# Reading a nanobody interface on a tetratricopeptide repeat protein

The target was a tetratricopeptide repeat protein from Bryobacteraceae, possibly a single domain of it. The site was an almost entirely helical surface mixing hydrophobic and charged side chains, and the binder was a 124-residue nanobody.

Target sequence: MSRLEAVRALVAQDPTNSRIRFMLCMEYLGASDWQQAVSELKELLARDANYVAAYYQAGRASEELGEEDAARAFYRDGIDAARRTGDAHALSELQAALDILG

Starting nanobody: QVQLVESGGGLVQAGDSLTLSCAASGRTFRFASMGWFRQHPGKEREFVASISARGVSTYYADSVKGRFTISRDDVKNMVYLQMNSLKPEDTAVYYCAANFGFFLDEENEESAYWGQGTQVTVSS

Co-folded model of the target and the binder:
Amino acid sequence: MSRLEAVRALVAQDPTNSRIRFMLCMEYLGASDWQQAVSELKELLARDANYVAAYYQAGRASEELGEEDAARAFYRDGIDAARRTGDAHALSELQAALDILG
Amino acid sequence: QVQLVESGGGLVQAGDSLTLSCAASGRTFRFASMGWFRQHPGKEREFVASISARGVSTYYADSVKGRFTISRDDVKNMVYLQMNSLKPEDTAVYYCAANFGFFLDEENEESAYWGQGTQVTVSS
Repeated sequence: MSRLEAVRALVAQDPTNSRIRFMLCMEYLGASDWQQAVSELKELLARDANYVAAYYQAGRASEELGEEDAARAFYRDGIDAARRTGDAHALSELQAALDILG
Repeated sequence: QVQLVESGGGLVQAGDSLTLSCAASGRTFRFASMGWFRQHPGKEREFVASISARGVSTYYADSVKGRFTISRDDVKNMVYLQMNSLKPEDTAVYYCAANFGFFLDEENEESAYWGQGTQVTVSS
């Protein structure tokens, strides 16, 4: 069984677990399956709007797809989530990513 | 999907320098924040240094600021810890760590991937 198949099975067993779904998203990101990574990150964020790292990685995957407006939107939404959760490190990294993208 | 292997530990004298290396496997390395933690005998693992996924930000524990430098090489998938002016209190097992958040510290280490550790011993 591949690692991707194993993580998919974990998600199936606990489909509302944000951390497990984030693991799945990272498997797609590692396979350069940017579209599938973004799809899964959107599903995660629909259930857990405060999972700040998901906004960052969705922005990164959107940049790989050449979808800069989508990337900016993810980074801005991530900044809002970082403020809501008081995550100063996340805020700094998300702002830097947005600044680089312009 | 991150596997980490540390190297470069050993026995050195106080005042010496040592470079730890961490080889990361997997294509997700450039998306990960990387860090070093250490565990003194009989104590909890403590934060040493971290570097963000894009290498823009570095963070250090107060006890190592000015002596230790973290760096990353995304072409070679390597993370380094340059340790200068070593002291006996730097004696510990040093662990390389990664996560896909923004920053590694003692508060978010439970989501991290860990290496097996490398022993550093500094004699007086």

All structures and binding effects were computed with a model, and none was measured. Numbering runs sequentially along each chain, without an antibody numbering scheme. Each design was compared with its parent, the best design up to that point.

## The CDR2 flank and CDR1

The first design made Y59Q in CDR2, where the tyrosine had rested against target His89. The substitution was predicted to be tolerated, with no gain, and was not kept. Glutamine only grazed His89, suggesting that the ring's contact contributed little.

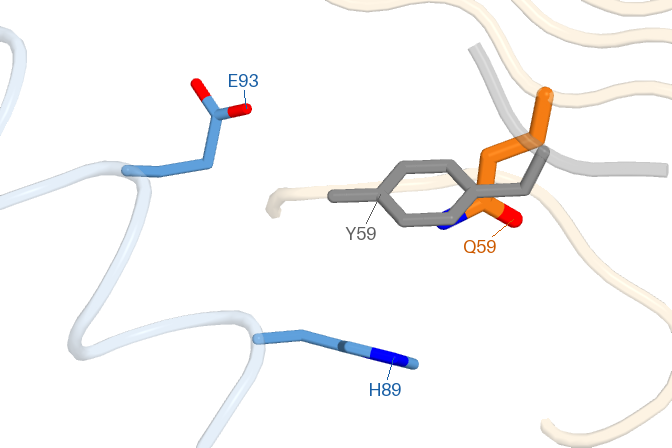
Y59Q beside target His89 and Glu93, with the old side chain gray, the new one orange and target residues blue. These views use one predicted model apiece and draw its polar contacts as dashes; the text goes by what most predictions agree on, which may be fewer bonds.

In CDR1, T28N replaced a threonine lying against target Gly30. The calculation disfavored it. No reliable pose emerged, but a longer polar side chain may fit poorly where a glycine lets the binder approach the helix closely.

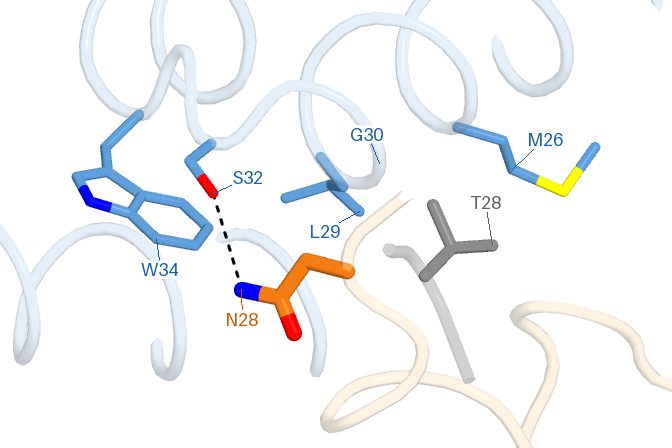
T28N near target Leu29, Gly30, Ser32 and Trp34.

## CDR3 and the neighboring loops

E110D and S111L came together in CDR3. Glu110 had only brushed target Arg19, and Ser111 had no consistent partner. The predicted effect was neutral, so the parent stayed. Asp110 nevertheless formed a salt bridge with Arg19, and Leu111 nestled against target Arg19, Met23 and Met26. Chemically sensible contacts need not bring a net gain.

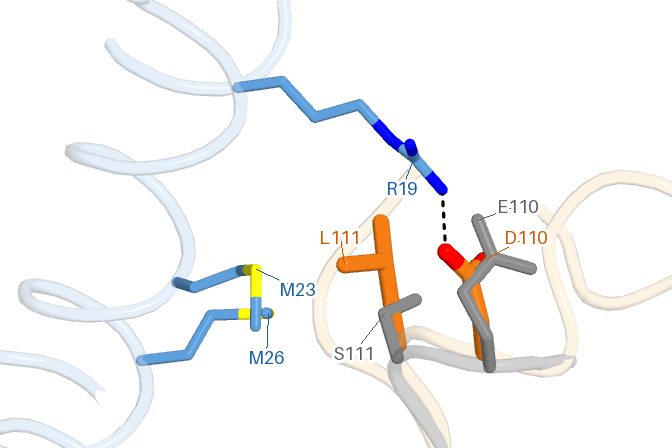
S111L and E110D by target Arg19, Met23 and Met26, with the old binder overlaid on the new pose.

The same pair was then combined with F31L in CDR1 and G101D in CDR3. Phe31 had contacted target Leu29, Trp34 and Arg60, with a backbone hydrogen bond to Gln57, while Gly101 had skimmed target Ala53. This design was favored by the calculation and became the parent.

Asp110 and Leu111 repeated their contacts, and Asp101 remained marginal. Leu31 kept all its predecessor's partners except Leu29, which binder Phe100 now reached, along with Gln57. Binder Arg54 lost its packing against target Arg60. The smaller leucine may have let Phe100 settle in, although the gain could not be assigned to one substitution.

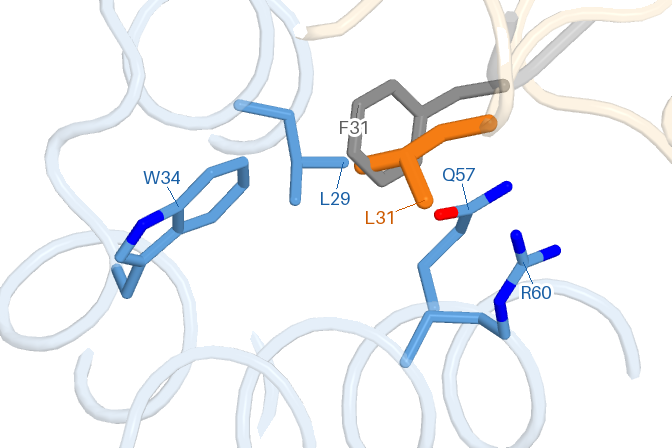
F31L among target Leu29, Trp34, Gln57 and Arg60.

R27K, L31I, R54G and F102W spanned all three loops. Arg27 had lightly touched target Ser32, and Leu31 had leaned on Trp34 and Arg60. Arg54 had hydrogen-bonded to target Tyr56 and contacted Ala97 and Ile100. Phe102 had occupied a patch of target Val52, Ala53, Tyr56, Ala90, Glu93 and Leu94. The set was predicted to be severely damaging. The model found no dependable arrangement; tryptophan may have crowded that patch, or glycine may have removed needed contacts.

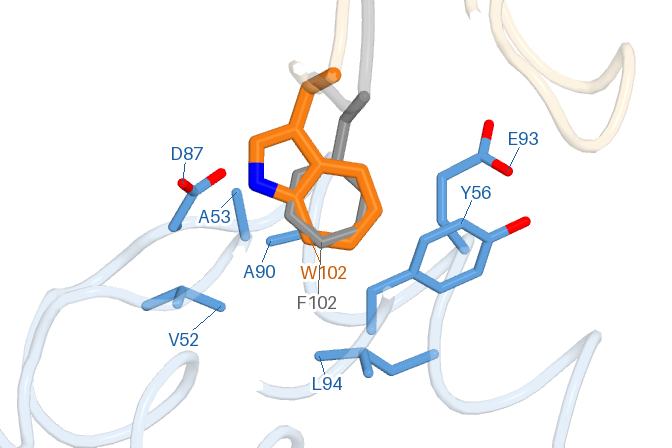
F102W with target Val52, Ala53, Tyr56, Ala90, Glu93 and Leu94.

Another design carried L31K, Y59R, D110E and L111M. These altered the leucine beside target Trp34 and Arg60, the tyrosine at His89, the aspartate paired with Arg19 and the leucine against Met23 and Met26. The predicted effect was strongly negative, and the pose was uncertain. Lysine would bring positive charge close to Arg60, a plausible but untested explanation.

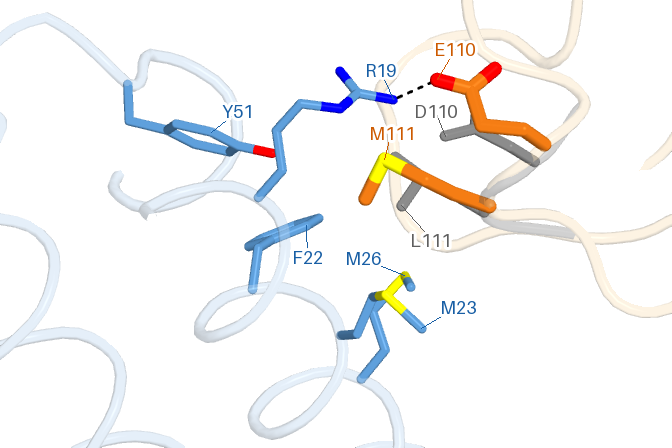
L111M and D110E near target Arg19, Phe22, Met23 and Met26.

F100W and F102L changed two CDR3 rings. Phe100 had lain against target Phe22, Met26, Leu29 and Gln57, and Phe102 in the patch around Tyr56. Together they were expected to hurt. Trp100 lost Phe22 and reached Gly30, while Leu102 kept target Ala53, Tyr56, Ala90 and Glu93 but lost Val52, Leu94 and a backbone hydrogen bond to His89. Either change in fit could have been responsible.

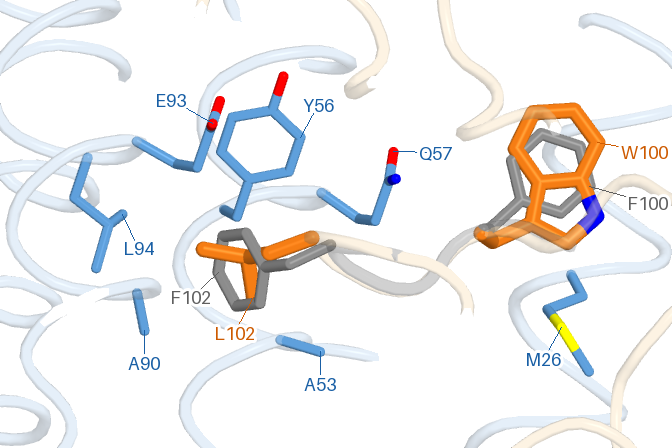
F102L and F100W amid target Met26, Ala53, Tyr56, Gln57 and Ala90.

## The Gly30 edge and the Tyr56 patch

T28A shortened a threonine that in this parent touched target Gly30, Ser32 and Trp34. It was predicted to be advantageous and was carried forward. Alanine touched only Gly30, but binder Arg27 now reached Trp34, and binder Arg54 again lay against Arg60. Given the asparagine result, the likely lesson was that a small side chain lets CDR1 seat more closely.

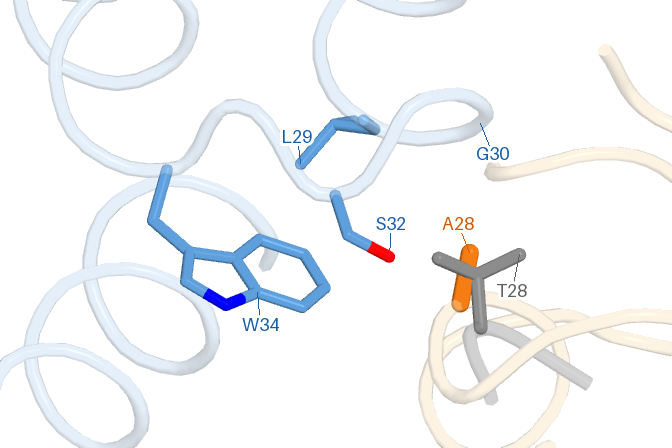
T28A facing target Leu29, Gly30, Ser32 and Trp34.

Next, F102L was paired with F103I. Phe102 had filled the patch around target Tyr56, and Phe103 had rested on His89. The predicted effect was positive, making this the new parent. Leu102 contacted target Ala53, Tyr56 and Ala90, while Ile103 had no lasting partner. The binder's own Ala53 gained contact with Tyr56, and binder Tyr113 left target Arg3.

Less bulk may have allowed CDR2 to approach. Leucine at 102 was evidently acceptable here, which cast suspicion on Trp100 in the earlier pair without proving it responsible.

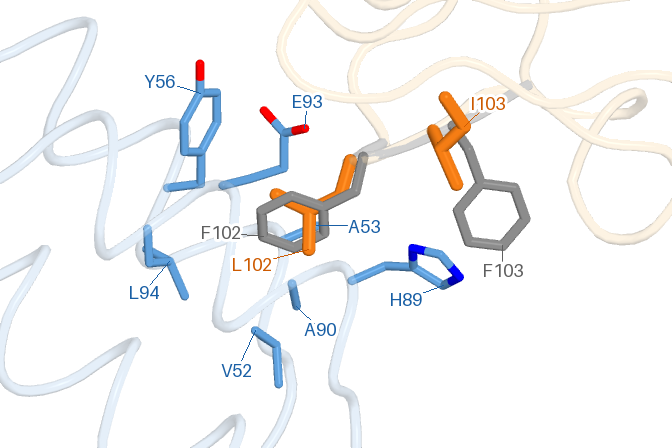
F102L and F103I beside target Ala53, Tyr56, His89 and Ala90.

## The central helices and the Arg19 side

L31T, R54W, F100S and D101M were introduced together. Leu31 had contacted target Trp34 and Arg60, and Arg54 had formed a salt bridge with Glu63. Phe100 had covered the surface around target Met26 and Leu29, whereas Asp101 had merely skirted Phe22 and Ala53. The calculation strongly disfavored the combination and could not place the binder convincingly. Small polar residues at 31 and 100 probably stripped away hydrophobic packing, though the other substitutions may have contributed.

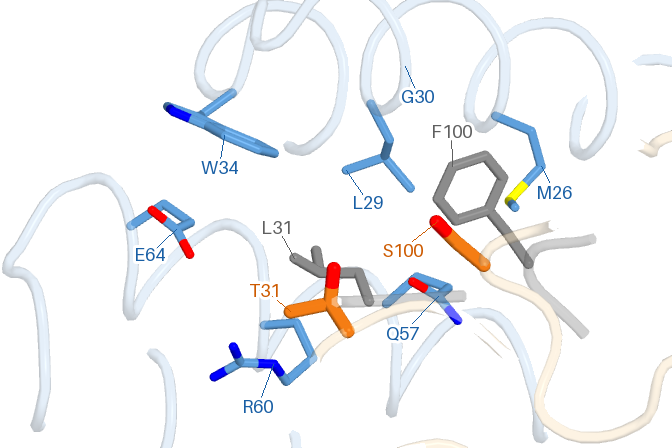
F100S and L31T near target Met26, Leu29, Trp34, Gln57 and Arg60.

E107D shortened a CDR3 glutamate linked to target Arg19 by a backbone hydrogen bond. It was predicted to make no real difference and was not retained. Aspartate made only glancing contact, so that bond appeared dispensable.

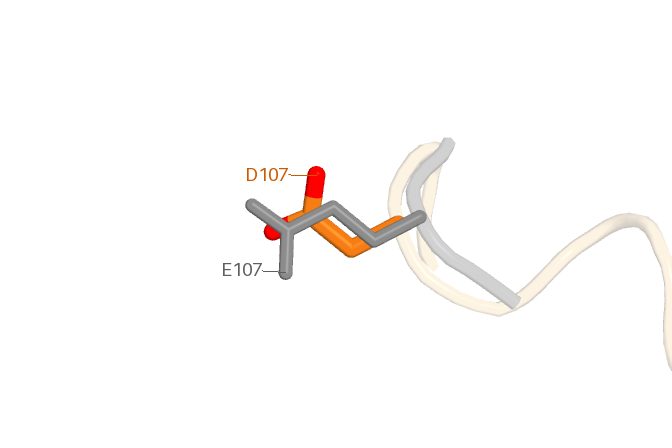
E107D, with no target residue near enough to be drawn.

A28T put threonine back in place of the alanine against target Gly30. This was expected to hurt greatly. Threonine touched target Leu29, Gly30, Ser32 and Trp34, but binder Arg27 lost Trp34 and Glu64, and binder Ala53 lost Tyr56. Binder Arg30 gained a salt bridge with Glu64 while nearing the like-charged Arg60. The branched side chain seemed to gain local contacts at the expense of the wider fit.

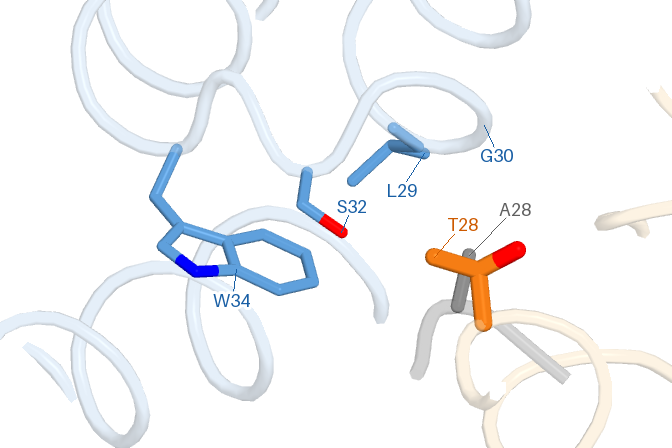
A28T against target Leu29, Gly30, Ser32 and Trp34.

A further design combined A28P, A53G, D101E and N108F. Binder Ala28 and Ala53 had touched target Gly30 and Tyr56, respectively; Asp101 lay at the fringe of Phe22, and Asn108 at that of Arg19. The predicted effect was sharply negative, with no trustworthy pose. Proline restricts the backbone and glycine loosens it, so altered loop shapes were one possible cause.

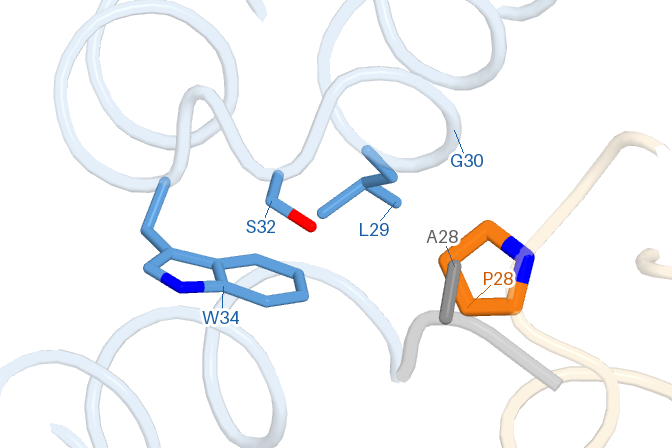
A28P by target Leu29, Gly30, Ser32 and Trp34.

L111F enlarged the leucine seated against target Arg19, Met23 and Met26. It was predicted to be highly damaging. Phenylalanine held no stable contact, and binder Arg30 paired with target Glu64 as Arg27 lost its packing there. Serine had also lacked contacts without a comparable penalty in the starting design, so the rigid ring may have disturbed the loop or pose as well.

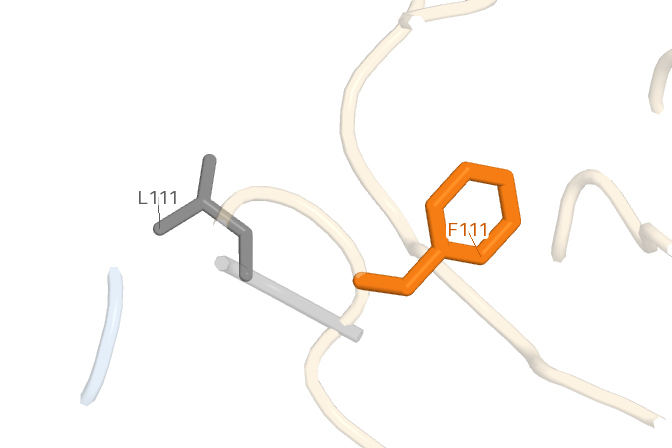
L111F with the old binder overlaid on the new pose and no target residue close enough to show.

## CDR2 and the adjoining surface

R54F, V56R, F100Y and N108D formed the next set. Arg54 had paired with target Glu63, and Val56 had touched Glu93 and Ala96. Phe100 had covered the Met26 surface, and Asn108 had brushed Arg19. The design was heavily disfavored by the calculation. Its pose was too uncertain to interpret, although phenylalanine at 54 could not have kept the salt bridge.

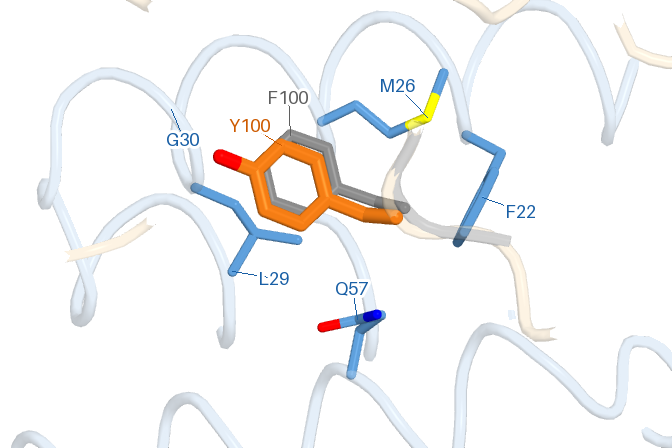
F100Y over target Phe22, Met26, Leu29, Gly30 and Gln57.

F100Y also appeared with L31V, R54V and E107L. Besides the ring on target Met26, these replaced the leucine at Trp34 and Arg60, the arginine paired with Glu63 and the glutamate bonded to Arg19. The set was expected to hurt.

Val31 preserved the leucine's contacts, and Tyr100 kept its backbone bond to target Gln57 but no longer lay against that residue or Gly30. Val54 touched target Tyr56 and Ala97 with no salt bridge, Leu107 only grazed Arg19, and binder Arg27 lost Trp34. The missing charge pair and reduced packing were plausible causes that could not be separated.

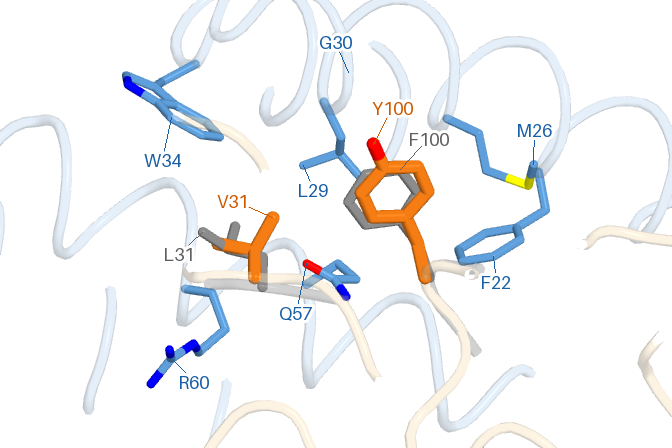
F100Y and L31V among target Phe22, Met26, Leu29, Trp34, Gln57 and Arg60.

S57Y replaced a CDR2 serine hydrogen-bonded to target Glu93. The calculation disfavored it, and the parent stood. Tyrosine reached target His89 and Ser92, hydrogen-bonding to the latter, but gave up Glu93. A short hydroxyl side chain probably suited that carboxylate better.

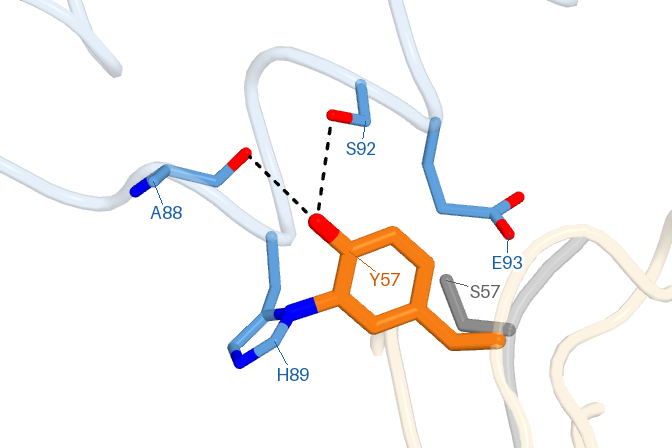
S57Y near target His89, Ser92 and Glu93.

## The complete interface

The best design carried T28A, F31L, G101D, F102L, F103I, E110D and S111L. Its interface was confidently modelled, and the calculation favored it strongly over the start.

Final nanobody: QVQLVESGGGLVQAGDSLTLSCAASGRAFRLASMGWFRQHPGKEREFVASISARGVSTYYADSVKGRFTISRDDVKNMVYLQMNSLKPEDTAVYYCAANFDLILDEENEDLAYWGQGTQVTVSS

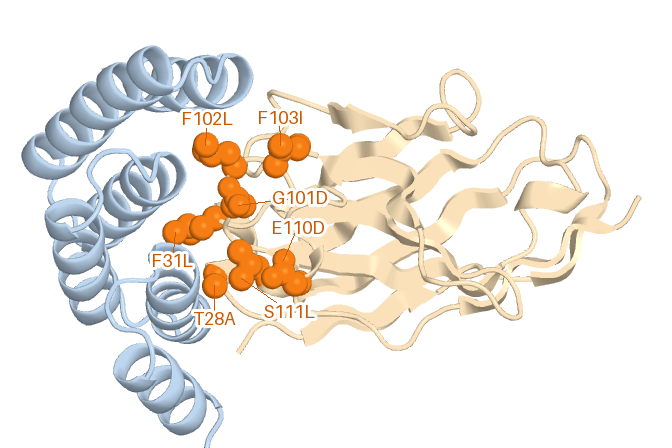
The final complex, with the target pale blue, the binder pale orange and side chains differing from the start as orange spheres.

The predictions favored a hydrophobic center of moderately sized side chains. Binder Phe100 covered target Phe22, Met26 and Leu29, and Leu31 met Trp34 and Arg60, both with backbone hydrogen bonds to Gln57. Leu102 occupied the Tyr56 patch, and Leu111 lay against Met23 and Met26. Polar contacts surrounded this center: binder Arg27 with target Glu64, Arg54 with Glu63, Asp110 with Arg19, and Ser52 and Ser57 with Glu93. Every design replacing Phe100 or Arg54 was disfavored, though always with other substitutions present.

The clearest predicted preferences were for alanine at 28, facing target Gly30, leucine over phenylalanine at 111, and serine over tyrosine at 57. Positions 59 and 107 each tolerated the one substitution tested alone. Above all, the predictions favored avoiding extra bulk at 28, 57 and 111, even where a larger residue offered new contacts.